# Designing an antibody against an MTH1187 family protein

The target is an MTH1187 family thiamine-binding protein from a candidate division Zixibacteria bacterium.

Target sequence: MLIEFSTYPIGESSSLSKAVSEVIDIIDRSGLSYKTHAMGTVVEGEWDELMQLIRTCHFHLRDKFDRVATRIVIDDRRDAVNRLEGKLDTIEKRLGRQIRK

Starting antibody Fv, numbered sequentially along each chain: VH: EVQLVQSGPELKKPGASVKVSCKASGYTSTSRLFNWVRQAPGQGLEWMGWINIGRGKPTYADDFKGRFVFSLDTSVSTAYLQISSLKAEDTAVYYCERNFFLSNWGQGTLVTVSS VL: DIQVTQSPSSLSASVGDRVTITCITSTDNPYLLNWYQQKPGKVPKLLISGADFLQPGVPSRFSGSGSGTDFTLTISSLQPEDVATYYCLQETKKPSTFGQGTKVEIK

All structures and binding effects here are computed, not measured.

## Heavy-chain Leu33Thr + light-chain Lys94Thr

Problem: How do two threonines, in CDR-H1 and CDR-L3, compare with the starting parent?

Solution: Predicted binding is essentially unchanged. Thr33 still packs against target Gly31 and adds a hydrogen bond to its backbone. Thr94 replaces a like-charge encounter with target Arg29 with a hydrogen bond. The contacts look favorable, yet the parent stays.

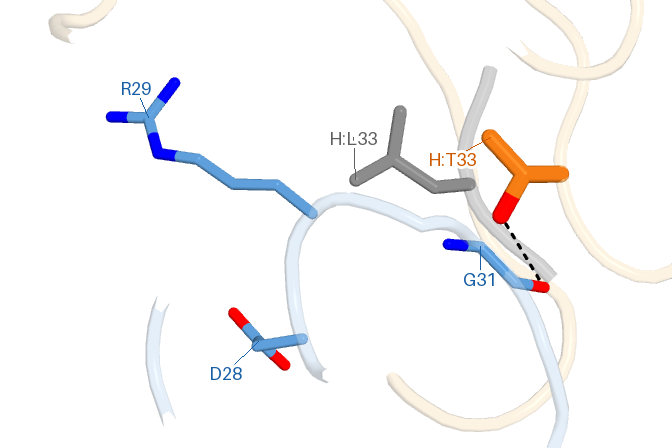
Heavy-chain Leu33Thr near target Asp28, Arg29 and Gly31, with the old side chain gray, the new orange and the target blue. Only one of the repeated predictions is pictured each time, with dashes for its possible hydrogen bonds; the text counts only contacts that most of the models share.

## Light-chain Asn29Lys

Problem: What does a positive charge do in CDR-L1?

Solution: Predicted affinity holds level. Asn29 only grazes target His60 and Lys64, and lysine finds no lasting partner. Light-chain Tyr31 loses its hydrogen bond to target Asp25, apparently at little cost.

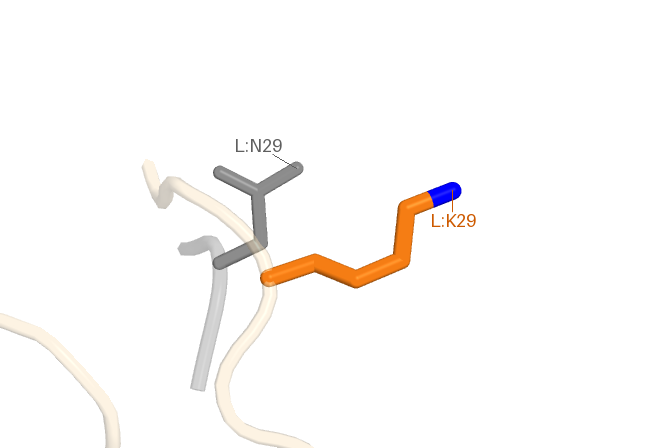
Light-chain Asn29Lys, with the parent overlaid on the new pose and no target residue in range.

## Heavy-chain Ser29Asp + light-chain Glu91Asp

Problem: Do aspartates in CDR-H1 and CDR-L3 matter?

Solution: The mutant roughly matches the parent in silico. Heavy-chain position 29 stays out of contact. Asp91 keeps the backbone hydrogen bond to target Arg29 and adds a salt bridge, but lost CDR-H3 packing against target Arg29 and Asp48 may offset this.

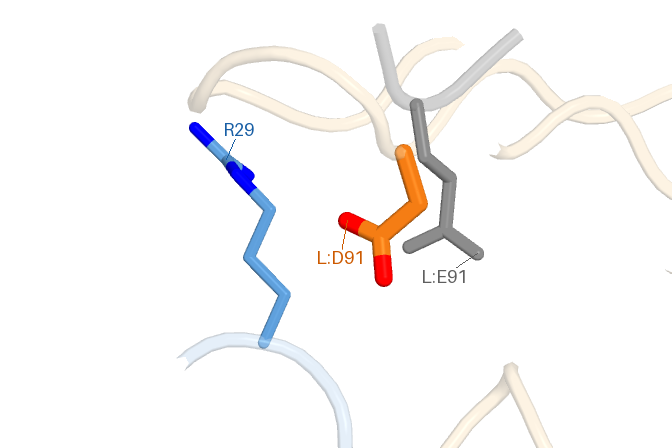
Light-chain Glu91Asp beside target Arg29.

## Heavy-chain Thr30Lys + Leu33Gln + Leu102Pro + light-chain Leu32Glu

Problem: What follows from these substitutions across CDR-H1, CDR-H3 and CDR-L1?

Solution: Predicted affinity falls. In the parent, Thr30 hydrogen-bonds to target Ser33, while the three leucines meet target Gly31, Asp48 and Glu49 or brush Ile26, Arg29 and Thr56. The mutant cannot be placed reliably, leaving the cause unclear.

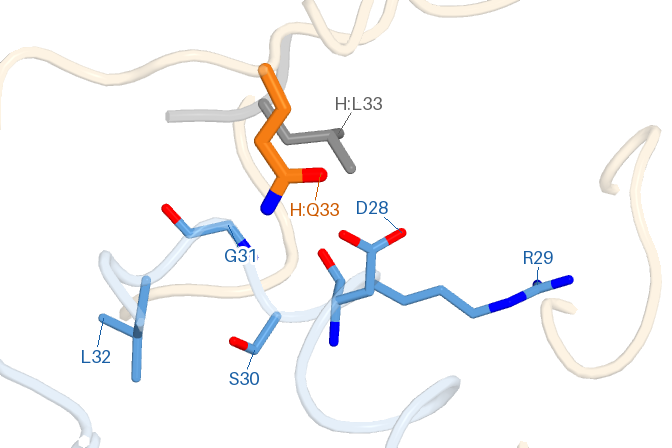
Heavy-chain Leu33Gln overlaid on the parent's pose, near target Asp28 through Leu32.

## Heavy-chain Ser31Asn + light-chain Leu32Glu

Problem: How does the same CDR-L1 glutamate fare with a CDR-H1 asparagine?

Solution: This pair underperforms in silico, again without a trustworthy pose. Ser31 originally rests against target Ser33. Leu32Glu is common to both weaker mutants, so a charge near hydrophobic target Ile26 is a plausible, unproven cause.

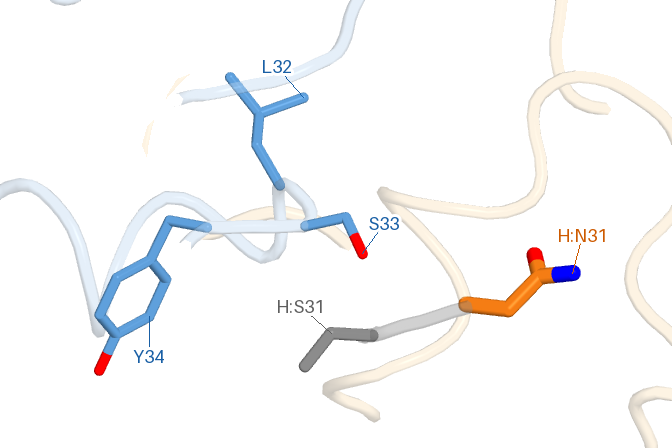
Heavy-chain Ser31Asn overlaid on the parent's pose, near target Leu32, Ser33 and Tyr34.

## Heavy-chain Ser29Gly + Ser31Asp + Leu102Glu + light-chain Phe53Leu

Problem: What happens when CDR-H1 and CDR-H3 gain acids and CDR-L2 loses a ring?

Solution: Predicted binding is reduced, and the pose is uncertain. Glu102 could be repelled by target Asp48 and Glu49, which leucine packs against. The Phe53 ring, lying on target Gln52 and Arg55, is also gone. Neither effect is isolated.

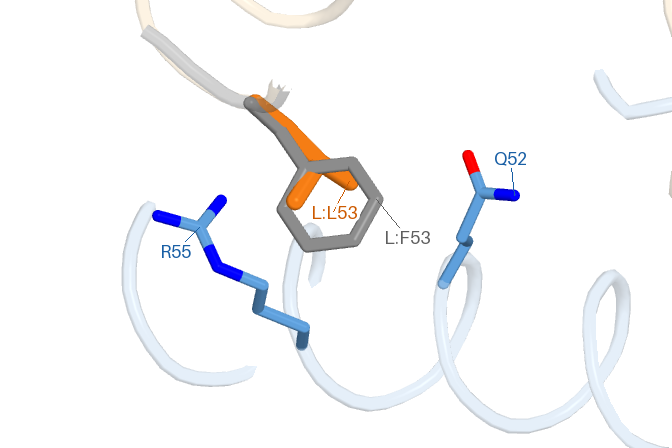
Light-chain Phe53Leu overlaid on the parent's pose, beside target Gln52 and Arg55.

## Light-chain Pro30Ile + Asp52Asn

Problem: What comes of replacing a CDR-L1 proline and neutralizing a CDR-L2 acid?

Solution: The pair is predicted to boost binding and becomes the parent. Position 30 makes no stable contact either way, while Asn52 trades a salt bridge with target Arg55 for a hydrogen bond. These contacts do not explain the gain, though removing negative charge might suit this acid-rich site.

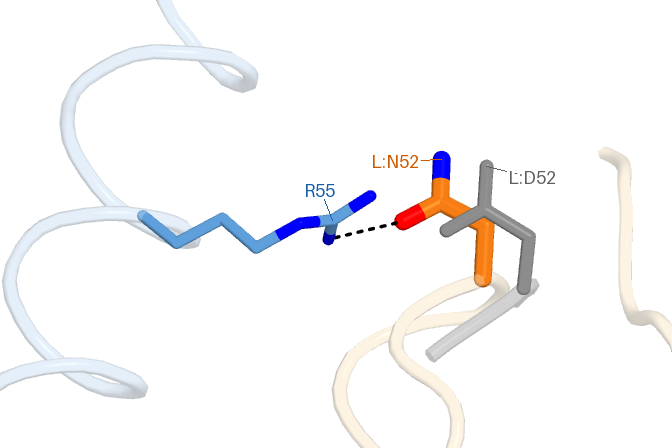
Light-chain Asp52Asn beside target Arg55.

## Heavy-chain Phe101Pro + light-chain Glu91Ile

Problem: How do a CDR-H3 proline and a CDR-L3 isoleucine perform?

Solution: Predicted affinity rises, and both are kept. Phe101 touches target Gln52, Leu53 and Thr56, with a backbone hydrogen bond to Gln52. Proline loses that bond and packs against Ser30, Glu49, Gln52 and Leu53. Heavy-chain Phe100 now reaches target Ile26 and Thr56, perhaps because its neighbor is smaller. Ile91 forms a backbone hydrogen bond with target Arg29, which Glu91 hardly meets in this parent.

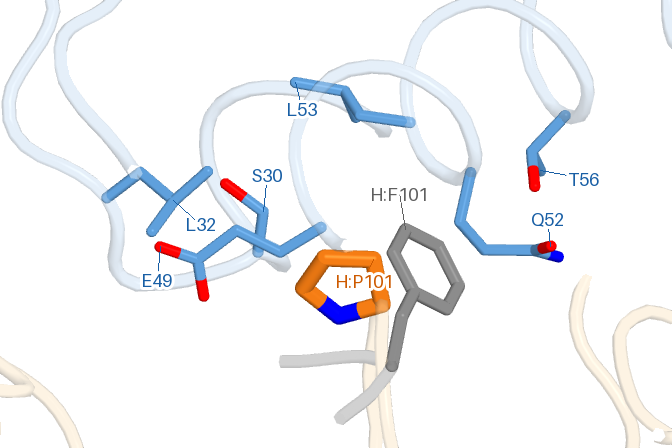
Heavy-chain Phe101Pro among target Ser30, Leu32, Glu49, Gln52, Leu53 and Thr56.

## Light-chain Ser96Asp

Problem: What does one added negative charge do in CDR-L3?

Solution: It gives a predicted gain and is carried forward. Neither serine nor aspartate holds a target contact here, so longer-range attraction to target Arg29 is only a possible explanation.

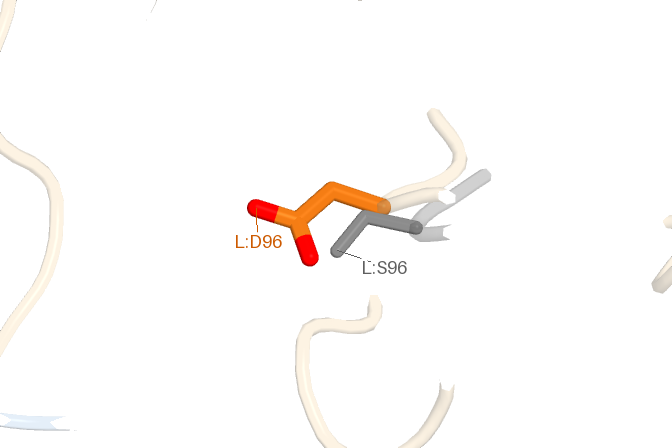
Light-chain Ser96Asp, with no target residue near enough to draw.

## Heavy-chain Arg98Gln + Phe100Trp + Pro101Leu + Leu102Gln

Problem: How does CDR-H3 respond to four substitutions together?

Solution: The result is a predicted loss. Trp100 keeps phenylalanine's partners, and Leu101 still packs. However, Gln98 gives up a salt bridge to target Glu49 and a hydrogen bond to the Ser30 backbone, while Gln102 abandons most packing along Asp48, Glu49 and Gln52. Loosening this acidic patch probably contributes.

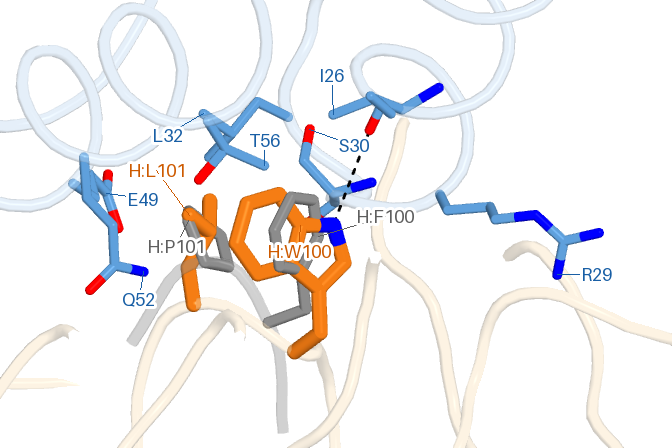
Heavy-chain Phe100Trp + Pro101Leu near target Ile26, Arg29, Ser30, Glu49 and Gln52.

## Heavy-chain Leu102Ile + light-chain Tyr31Leu + Thr92Ser + Pro95Thr

Problem: What is the effect of these substitutions in CDR-H3, CDR-L1 and CDR-L3?

Solution: The mutant outperforms the parent in silico and replaces it. Ile102 preserves leucine's packing, Ser92 keeps the backbone hydrogen bond to target Arg29, and Thr95 just brushes that arginine. Leu31 packs against target Glu22, Asp25 and Ile26, losing tyrosine's hydrogen bond and His60 contact.

Elsewhere, heavy-chain Ser31 and Asn52 gain hydrogen bonds to the target Gly31 backbone, heavy-chain Arg32 pairs with target Glu49, and light-chain Lys94 no longer crowds target Arg29. Better overall seating may explain the gain.

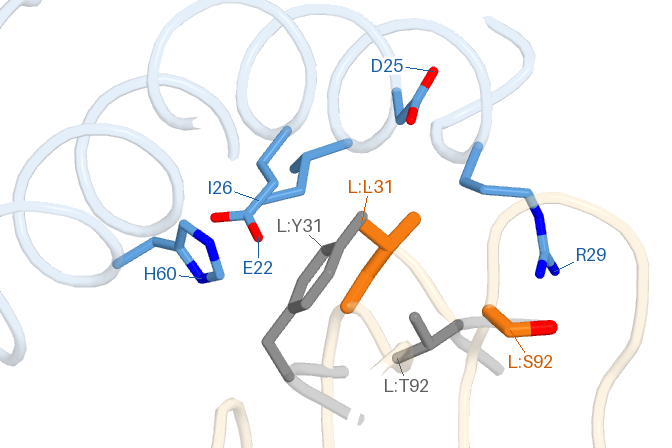
Light-chain Tyr31Leu + Thr92Ser near target Glu22, Asp25, Ile26, Arg29 and His60.

## Heavy-chain Arg32Ser

Problem: Does shortening this CDR-H1 arginine matter?

Solution: Predicted binding barely moves. Serine loses the salt bridge to target Glu49 and packing against Leu32, but keeps the backbone-to-backbone hydrogen bond with Gly31. The long side chain seems dispensable.

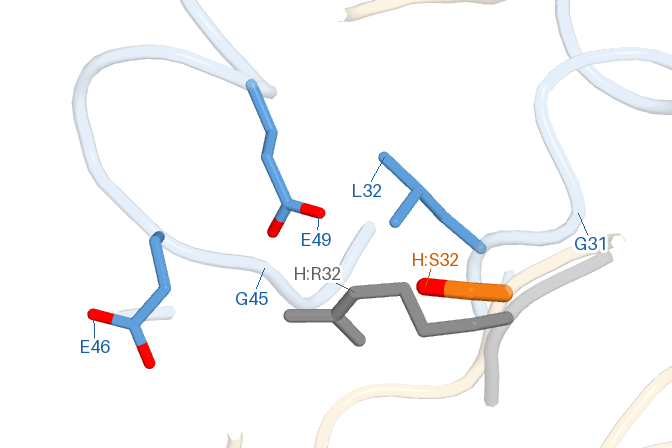
Heavy-chain Arg32Ser near target Gly31, Leu32 and Glu49.

## Heavy-chain Arg32Tyr + light-chain Leu31Asn + Ser92Asp + Asp96Trp

Problem: How do two aromatic and two polar replacements fare across CDR-H1, CDR-L1 and CDR-L3?

Solution: Predicted affinity falls sharply, and no dependable pose emerges. Asp96 forms a salt bridge with target Arg29 in the current parent, which tryptophan cannot do. Asn31 also removes a hydrophobic partner for target Ile26. Any of the four could contribute.

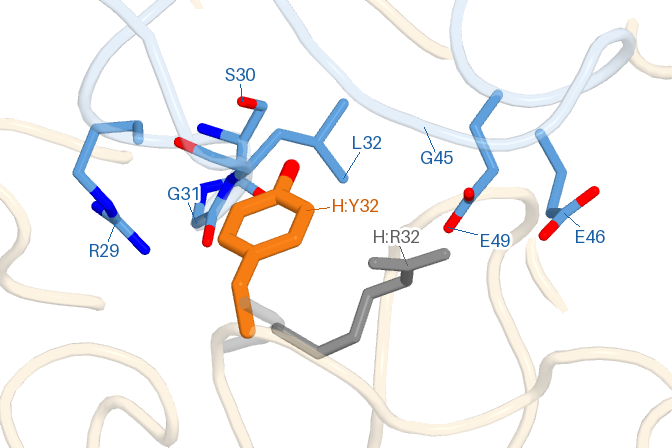
Heavy-chain Arg32Tyr overlaid on the parent's pose, near target Gly31, Leu32 and Glu49.

## Heavy-chain Leu33Ala + Phe100Leu

Problem: What do smaller hydrophobic residues do in CDR-H1 and CDR-H3?

Solution: The mutant performs about like the parent in silico. Ala33 scarcely reaches target Gly31, and Leu100 keeps Arg29 and Ser30 but loses Ile26, Leu53 and Thr56. New contacts, including heavy-chain Tyr27 against target Glu46, may compensate.

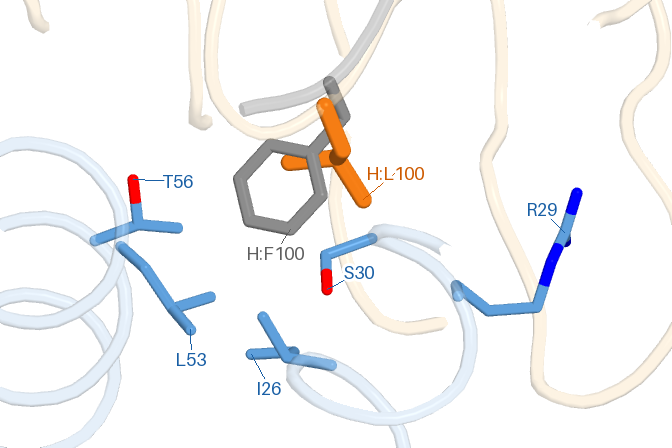
Heavy-chain Phe100Leu among target Ile26, Arg29, Ser30, Leu53 and Thr56.

## Heavy-chain Ser31Gly + Arg32Tyr + Pro101Gly + light-chain Asn52Gly

Problem: What results from three glycines and a tyrosine across CDR-H1, CDR-H3 and CDR-L2?

Solution: They are predicted to diminish binding greatly. Heavy-chain Gly31 loses serine's hydrogen bond to target Gly31, and Tyr32 retains only its backbone bond. Gly101 hydrogen-bonds to target Gln52 but loses proline's packing. Light-chain position 52 has little contact to lose. Reduced packing and floppier loops are plausible causes.

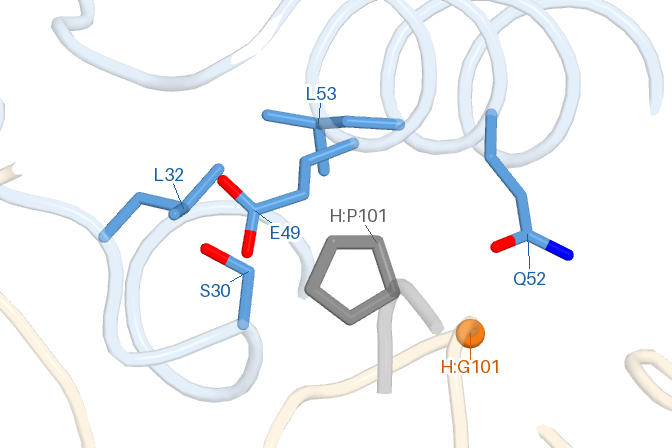
Heavy-chain Pro101Gly near target Ser30, Leu32, Glu49, Gln52 and Leu53.

## Heavy-chain Ser31Asn + Arg32Ser

Problem: How do these neighboring CDR-H1 substitutions behave together?

Solution: Predicted binding is about the same. Asn31 hydrogen-bonds to target Ser33 instead of Gly31, while Ser32 preserves the backbone pairing. This tolerance adds suspicion to light-chain Leu32Glu in the earlier pair, although the parent differs.

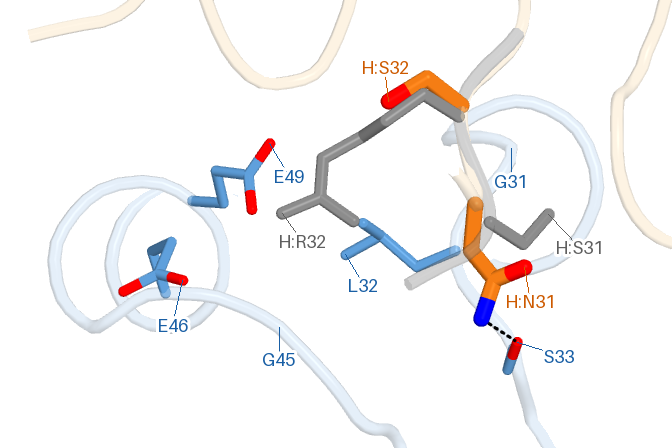
Heavy-chain Ser31Asn + Arg32Ser near target Gly31, Leu32, Ser33 and Glu49.

## What the predictions favor

The best design carries heavy-chain Phe101Pro + Leu102Ile and light-chain Pro30Ile + Tyr31Leu + Asp52Asn + Glu91Ile + Thr92Ser + Pro95Thr + Ser96Asp. It far outperforms the starting antibody in silico, with a confidently modelled interface.

Final sequence: VH: EVQLVQSGPELKKPGASVKVSCKASGYTSTSRLFNWVRQAPGQGLEWMGWINIGRGKPTYADDFKGRFVFSLDTSVSTAYLQISSLKAEDTAVYYCERNFPISNWGQGTLVTVSS VL: DIQVTQSPSSLSASVGDRVTITCITSTDNILLLNWYQQKPGKVPKLLISGANFLQPGVPSRFSGSGSGTDFTLTISSLQPEDVATYYCLQISKKTDTFGQGTKVEIK

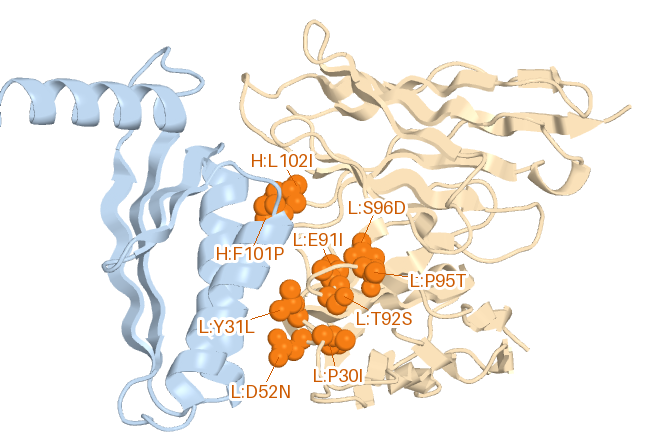
The final complex, with the target pale blue, the antibody pale orange and substituted side chains as orange spheres.

The predictions favor a nonpolar CDR-H3 against the target's helices: heavy-chain Phe100 or leucine by target Arg29 and Ser30, compact Pro101 by Leu53, and Ile102 along Asp48, Glu49 and Gln52. Heavy-chain Arg98 supplies a positive partner for target Glu49. Light-chain Leu31, Leu32 and Phe53 extend the packing over target Ile26, Thr56 and Arg55.

Target Arg29 suits an acid at light-chain position 96, the clearest single predicted gain, and a backbone hydrogen bond from position 92. The target's Gly31 loop takes hydrogen bonds from CDR-H1, where small polar residues suffice at heavy-chain positions 31 and 32.

The predictions discourage light-chain Leu32Glu, heavy-chain Arg32Tyr, multiple glycines at the interface, and polar residues or proline at heavy-chain position 102, though each appears only alongside other substitutions. Extra salt bridges or hydrogen bonds do not reliably raise predicted affinity.